Substitutions in a nanobody against blue-light-activated histidine kinase 1

The target was blue-light-activated histidine kinase 1, a light-sensing protein from Pseudomonadota. The sequence used, which may represent a single domain, was: MVTSLTDDQLRSLLETEEQDMSVVFSDPNVPDNPMIFVSDEFERQTGYTSAEAVGRNCRFLQGPETNPFAIEAIRQGLKAQTRFTIDVLNYRKDGMPFMNRLRIRPIIDGDGRLIFFAGAQNPV

The starting binder was a nanobody (VHH) with this sequence: DVQLQASGGGSVQAGGSLRLSCVASQNIFDFYAVGWYRQVPGSQRERVALIIGELILYAGSVEGRFTISRDNAKNSIYLQMNNLKPEDSAVYYCRAAGFGDYWGQGTQVTVSS

All structures and effects on binding were computed, and none was measured. Residues are numbered sequentially along each chain, not by an antibody scheme.

The site included an N-terminal stretch of the target from Val2 to Asp7, a largely hydrophobic surface formed by Val30, Pro34, Ile36 and Phe116, and a helix and loop around Ala51 and Val54. In the starting model, the binder's CDR2 paired backbone to backbone with the N-terminal stretch, while CDR1 lay against target Val30 and CDR3 reached target Val54. Each mutant was built on and compared with the best design so far, called the template.

The first mutant changed phenylalanine 29 to arginine and tyrosine 32 to phenylalanine in CDR1, with leucine 55 to serine and isoleucine 56 to proline in CDR2. It was predicted to bind far worse. No reliable complex emerged. Binder Leu55 had rested on target Thr3, Leu5, Ile36 and Phe116, and binder Ile56 had made backbone hydrogen bonds with target Thr3 and Leu5. Serine offers little hydrophobic surface and proline has no backbone NH, so either could have contributed.

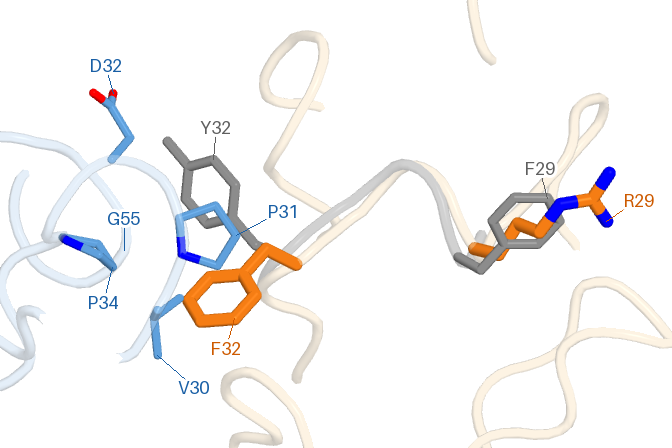
Tyrosine 32 to phenylalanine and phenylalanine 29 to arginine, overlaid on the template's pose near target Val30, Asp32 and Pro34, with old side chains gray, new ones orange and target residues blue. Each close-up shows one of several predicted models, with close polar atoms joined by dashes; the text goes by what most predictions agree on, which may be fewer bonds.

The next mutant combined glutamate 54 to leucine, leucine 55 to tyrosine and tyrosine 58 to lysine in CDR2 with arginine 95 to asparagine in CDR3. Predicted affinity decreased sharply, and the binder could not be placed with confidence. The old CDR2 residues had all engaged the target's N-terminal stretch, while binder Arg95 had hydrogen-bonded to the backbone of target Val54. Their separate effects could not be told apart.

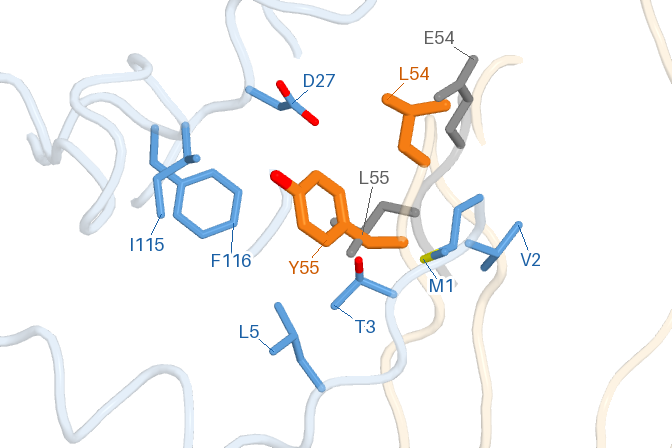
Leucine 55 to tyrosine and glutamate 54 to leucine beside target Thr3, Leu5 and Phe116.

Tyrosine 32 to phenylalanine, together with isoleucine 52 to threonine, leucine 57 to phenylalanine and tyrosine 58 to phenylalanine in CDR2, was predicted to be highly deleterious. Binder Ile52 and Leu57 had both leaned on target Ile36. A more polar residue at one position and a bulkier one at the other may have spoiled that fit, but the model was too uncertain to show it.

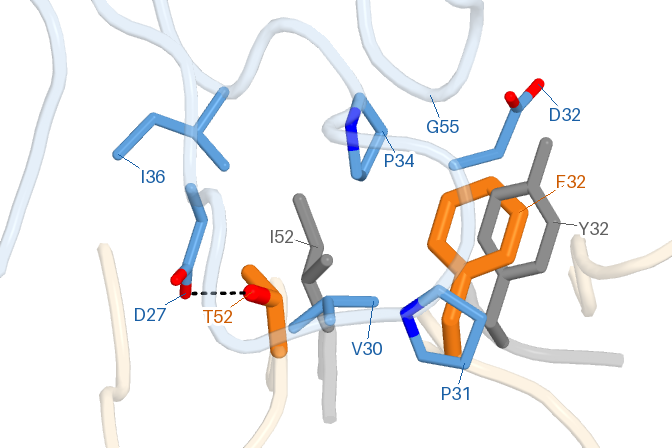
Tyrosine 32 to phenylalanine and isoleucine 52 to threonine near target Val30, Pro34 and Ile36.

With arginine 95 to asparagine alone, the modelled interaction got much weaker. No dependable binding mode remained. Asparagine can donate a hydrogen bond, but it was probably too short to reach the backbone of target Val54 as arginine had.

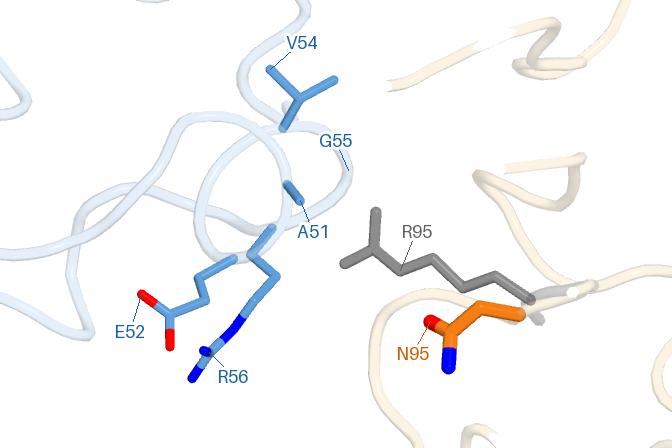
Arginine 95 to asparagine, overlaid on the template's pose near target Ala51 and Val54.

Glutamate 54 to aspartate was predicted to be neutral and was not kept. Both residues bonded to target Thr3 through the main chain, which likely made side-chain length unimportant.

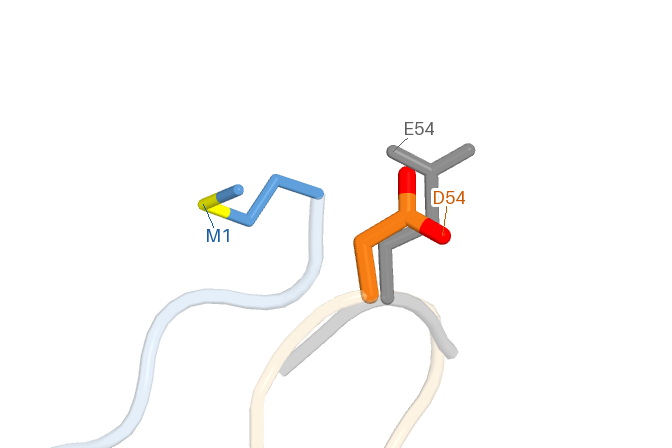
Glutamate 54 to aspartate beside target Met1.

Changing arginine 95 to phenylalanine was predicted to be very harmful, and it left the binder's placement uncertain. A phenyl ring supplies bulk but no donor to replace the hydrogen bond to target Val54, which may explain the loss.

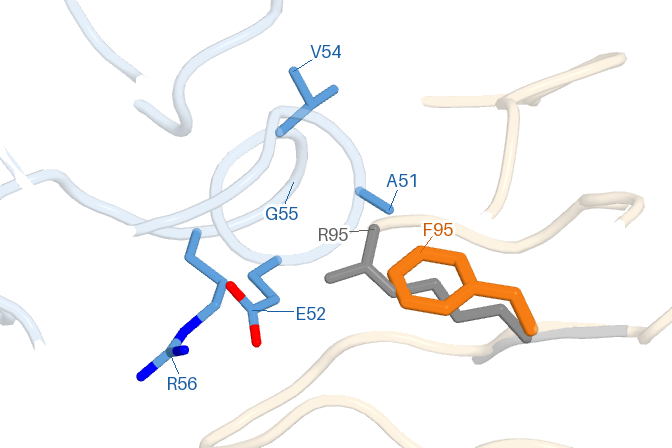
Arginine 95 to phenylalanine, overlaid on the template's pose near target Ala51 and Val54.

Another mutant carried tyrosine 32 to glutamine and leucine 57 to valine, plus glycine 98 to glutamate and phenylalanine 99 to proline in CDR3. Predicted affinity increased greatly, and this became the template. Binder Tyr32 had lain against target Val30, Asp32 and Pro34, whereas Gln32 touched target Val30 and Pro31 and hydrogen-bonded to the latter's backbone. Binder Val57 met target Leu10 instead of Ile36, and binder Glu98 reached target Gly55 and Arg56, where glycine had made no lasting contact. Position 99 had no steady partner before or after.

Elsewhere, binder Arg47 and Tyr58 gained hydrogen bonds to the backbones of target Ile36 and Asp7, respectively, and binder Trp103 met target Ala51. The whole nanobody may have seated more closely, and no single substitution could take the credit.

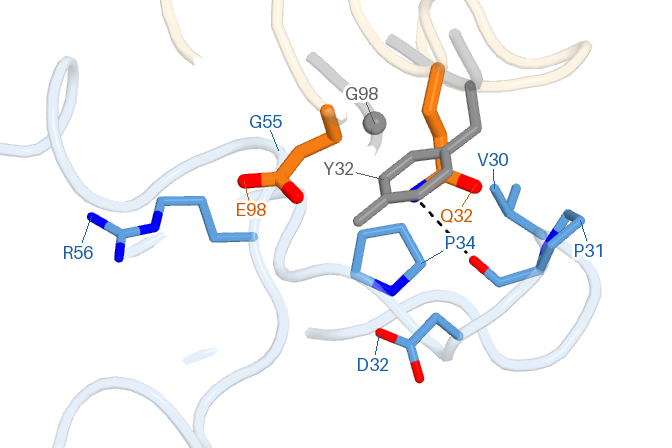
Tyrosine 32 to glutamine and glycine 98 to glutamate with target Val30, Pro31, Gly55 and Arg56.

Leucine 50 to serine, in CDR2, was predicted to be beneficial and was carried forward. The leucine had only grazed target Val54, and the serine made no persistent contact, so the contacts did not explain the gain.

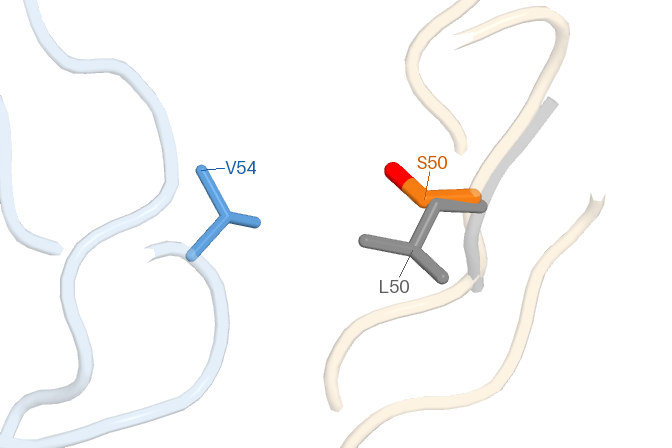
Leucine 50 to serine near target Val54.

A CDR2 mutant with glycine 53 to lysine, leucine 55 to arginine, isoleucine 56 to lysine and tyrosine 58 to histidine was predicted to bind much worse. The backbone pairing survived, and binder Arg55 even formed a salt bridge with target Asp27 and a hydrogen bond to the backbone of target Val2. However, leucine's packing against target Thr3, Leu5 and Ile36 was gone. The new polar contacts may have been a poor exchange for it, though the other substitutions could also have contributed.

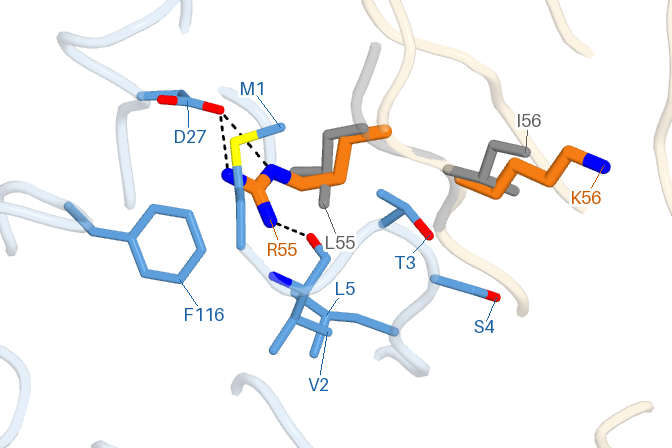
Leucine 55 to arginine and isoleucine 56 to lysine among target Val2, Leu5, Asp27 and Phe116.

Glutamine 32 to glutamate decreased predicted affinity. The side chain still touched target Pro31 but no longer hydrogen-bonded to its backbone. Glutamine's amide can donate to a carbonyl and a similarly shaped carboxylate cannot, which suggested that the donor mattered.

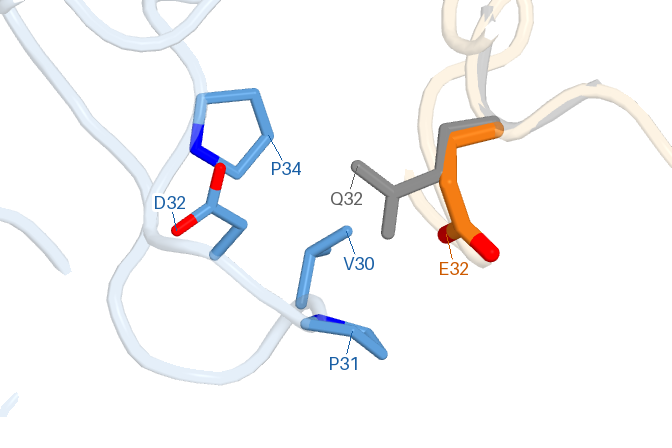
Glutamine 32 to glutamate beside target Pro31 and Asp32.

Glutamate 54 to isoleucine, isoleucine 56 to histidine, tyrosine 58 to glutamine and alanine 59 to tyrosine, all in CDR2, made the modelled interaction far weaker. No credible pose was found. Binder Ile56 and Tyr58 had held the backbone pairing, and binder Ala59 had just brushed target Asp7. Crowding or distortion along this strand was a plausible but unconfirmed cause.

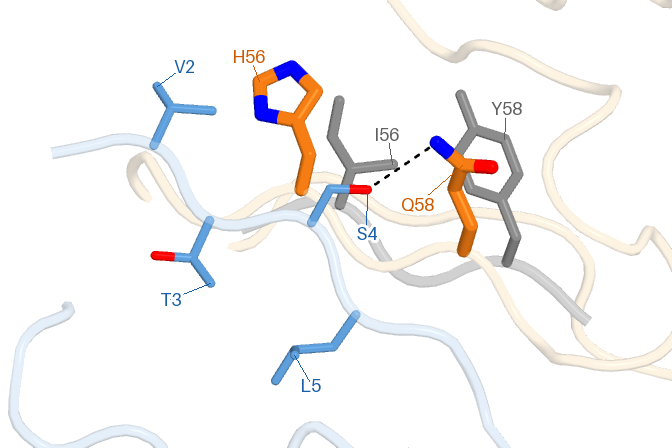
Isoleucine 56 to histidine and tyrosine 58 to glutamine along target Val2 to Leu5.

Isoleucine 56 to leucine was predicted to be harmless, and the template stayed as it was. The backbone bonds to target Thr3 and Leu5 persisted, as did contact with target Ser4. Packing against target Val2 was lost, along with that of binder Leu55 against target Leu5, at no apparent cost.

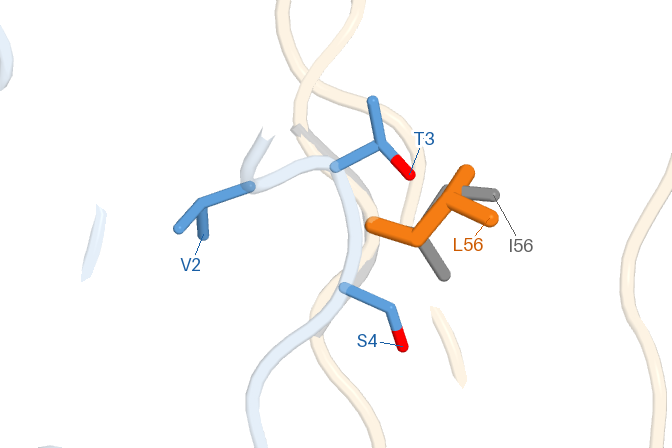
Isoleucine 56 to leucine beside target Val2, Thr3 and Ser4.

For isoleucine 52 to glutamine, the prediction was strongly deleterious. Isoleucine had nestled among target Pro34, Ile36 and Val54. Glutamine kept only Ile36 of these and added hydrogen bonds to the backbones of target Met35 and Gly55, while binder Gln32 lost its bond to target Pro31. This patch appeared to reward hydrophobic fit over extra hydrogen bonds.

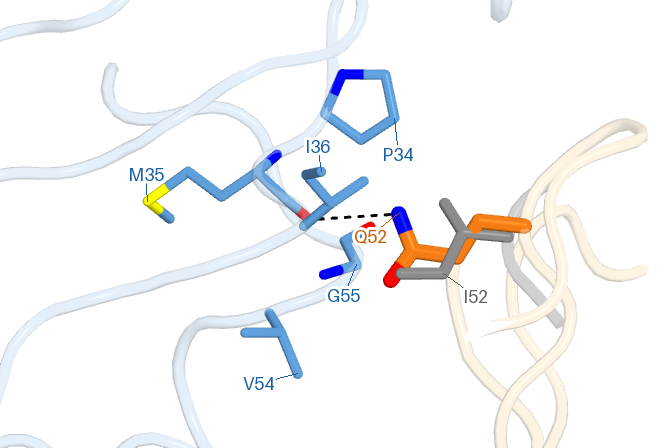
Isoleucine 52 to glutamine among target Pro34, Met35, Ile36, Val54 and Gly55.

Glutamate 54 to arginine left predicted affinity about unchanged and was not adopted. Glutamate had only skimmed the target's N terminus in this template, and arginine made a main-chain bond with target Thr3. Tolerance of a charge reversal suggested that this side chain contributed little.

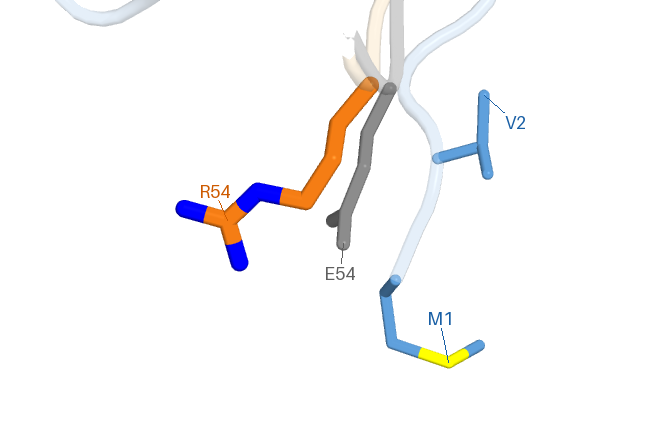
Glutamate 54 to arginine near target Met1 and Val2.

The mutant combining glutamine 32 to tyrosine, serine 50 to leucine, valine 57 to leucine and glutamate 98 to glycine was predicted to bind far worse, with no trustworthy pose. It removed the side chains that had bonded to target Pro31, touched target Leu10 and formed a salt bridge with target Arg56. Only Pro99 now differed from the starting binder, so that proline alone did not seem to account for the earlier gain.

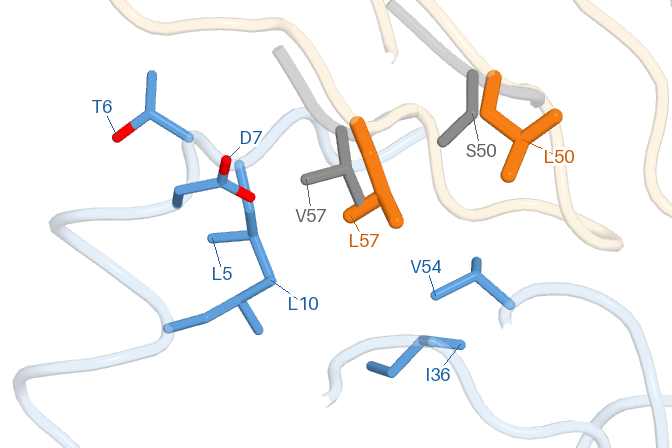
Valine 57 to leucine and serine 50 to leucine near target Leu10, Ile36 and Val54.

Leucine 55 to proline was predicted to be severely harmful. The complex could no longer be modelled reliably. Proline probably sacrificed leucine's packing against target Thr3, Leu5, Ile36 and Phe116, and it may also have bent the pairing strand.

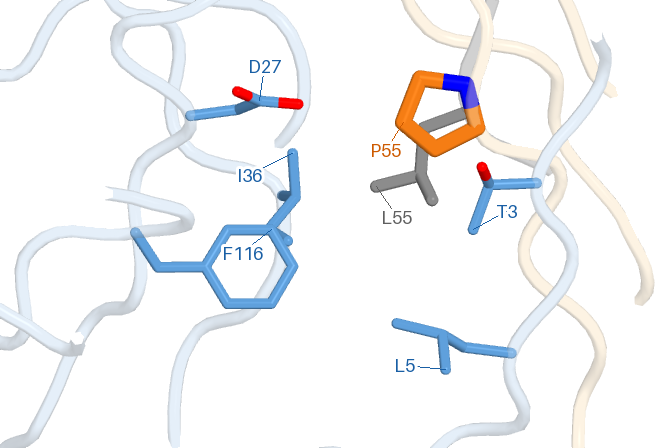
Leucine 55 to proline, overlaid on the template's pose near target Leu5, Ile36 and Phe116.

Tyrosine 58 to tryptophan was neutral in the prediction, and tyrosine stayed. The larger ring added contact with target Thr6, but the unchanged backbone bonds to target Leu5 and Asp7 were probably this position's main contribution.

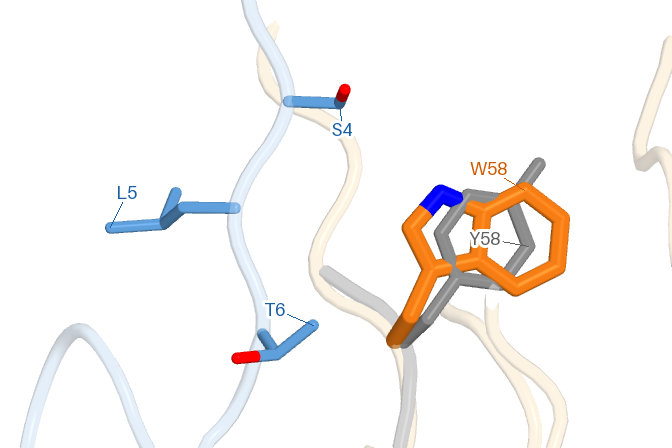
Tyrosine 58 to tryptophan along target Ser4, Leu5 and Thr6.

After glycine 53 to glutamine, the modelled interaction got weaker. Glycine had scarcely reached target Val30. Glutamine lay against target Val30 and Pro31, but neighbouring binder Ile52 lost contact with target Pro34. A side chain here may have shifted the loop out of a better fit.

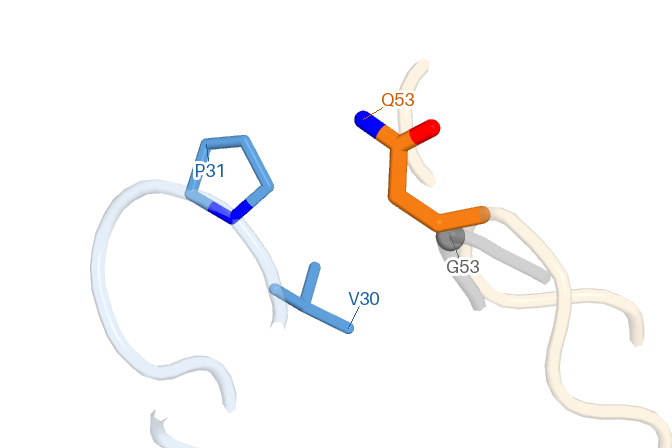
Glycine 53 to glutamine beside target Val30 and Pro31.

Arginine 95 to tryptophan was predicted to be helpful and was kept. Arginine had bonded to the backbones of target Ala51 and Val54, whereas tryptophan retained the Ala51 bond and packed against both residues. Its indole combines reach, a nonpolar face and an NH donor, which could explain why it fared differently from asparagine and phenylalanine, although those were tried on the starting template.

Binder Gln32 also gained contact with target Gly55, and binder Tyr37 hydrogen-bonded to target Ser50. The predicted gain came even though binder Leu55 and Val57 lost contact with target Phe116 and Leu10, respectively, and binder Asp101 drew close to the like-charged target Glu52.

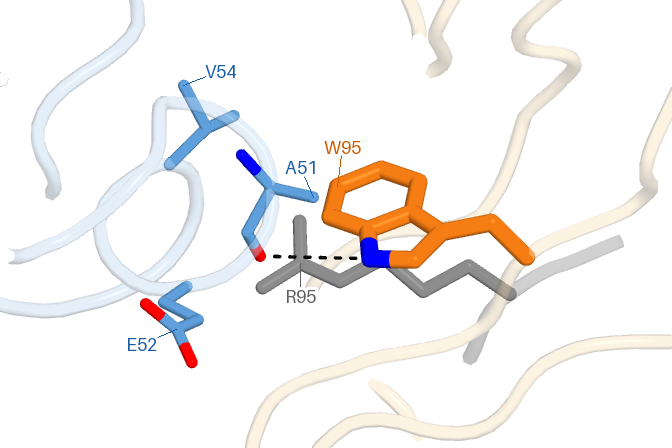
Arginine 95 to tryptophan with target Ala51, Glu52 and Val54.

This last mutant was the best design overall. It carried Gln32, Ser50, Val57, Trp95, Glu98 and Pro99, had a confidently modelled interface, and was predicted to bind far better than the start. Its sequence was: DVQLQASGGGSVQAGGSLRLSCVASQNIFDFQAVGWYRQVPGSQRERVASIIGELIVYAGSVEGRFTISRDNAKNSIYLQMNNLKPEDSAVYYCWAAEPGDYWGQGTQVTVSS

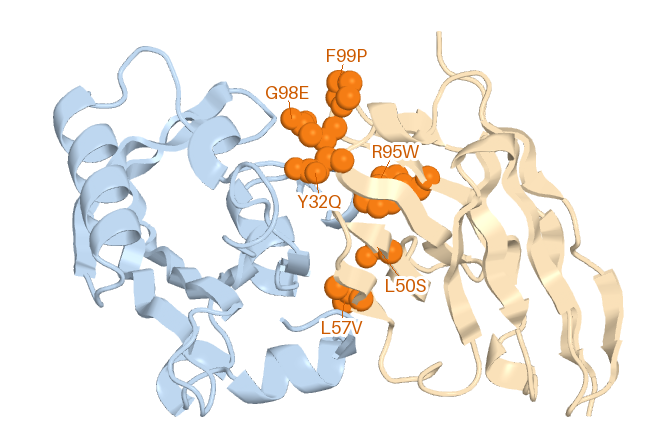
The final complex, with the target pale blue, the binder pale orange and side chains that differ from the start as orange spheres.

Overall, the predictions favored a binder whose CDR2 paired with target Thr3, Leu5 and Asp7 through the backbone at positions 56 and 58, with aliphatic side chains at 52 and 55 covering the surface around target Ile36. They favored a neutral donor such as glutamine at binder position 32 and a large side chain with a donor at 95, where tryptophan did best. Small residues suited binder positions 50 and 53, while Val57, Glu98 and Pro99 were supported only as part of a group. The binder's framework added contacts through Tyr37, Glu63, Trp103 and a salt bridge from Arg47 to target Asp7, none of which was varied. Binder position 54 tolerated either charge, and 56 and 58 accepted similar residues. The predictions argued against proline in the pairing strand, polar replacements for Ile52 or Leu55, a carboxylate at 32, and a short or donor-free side chain at 95.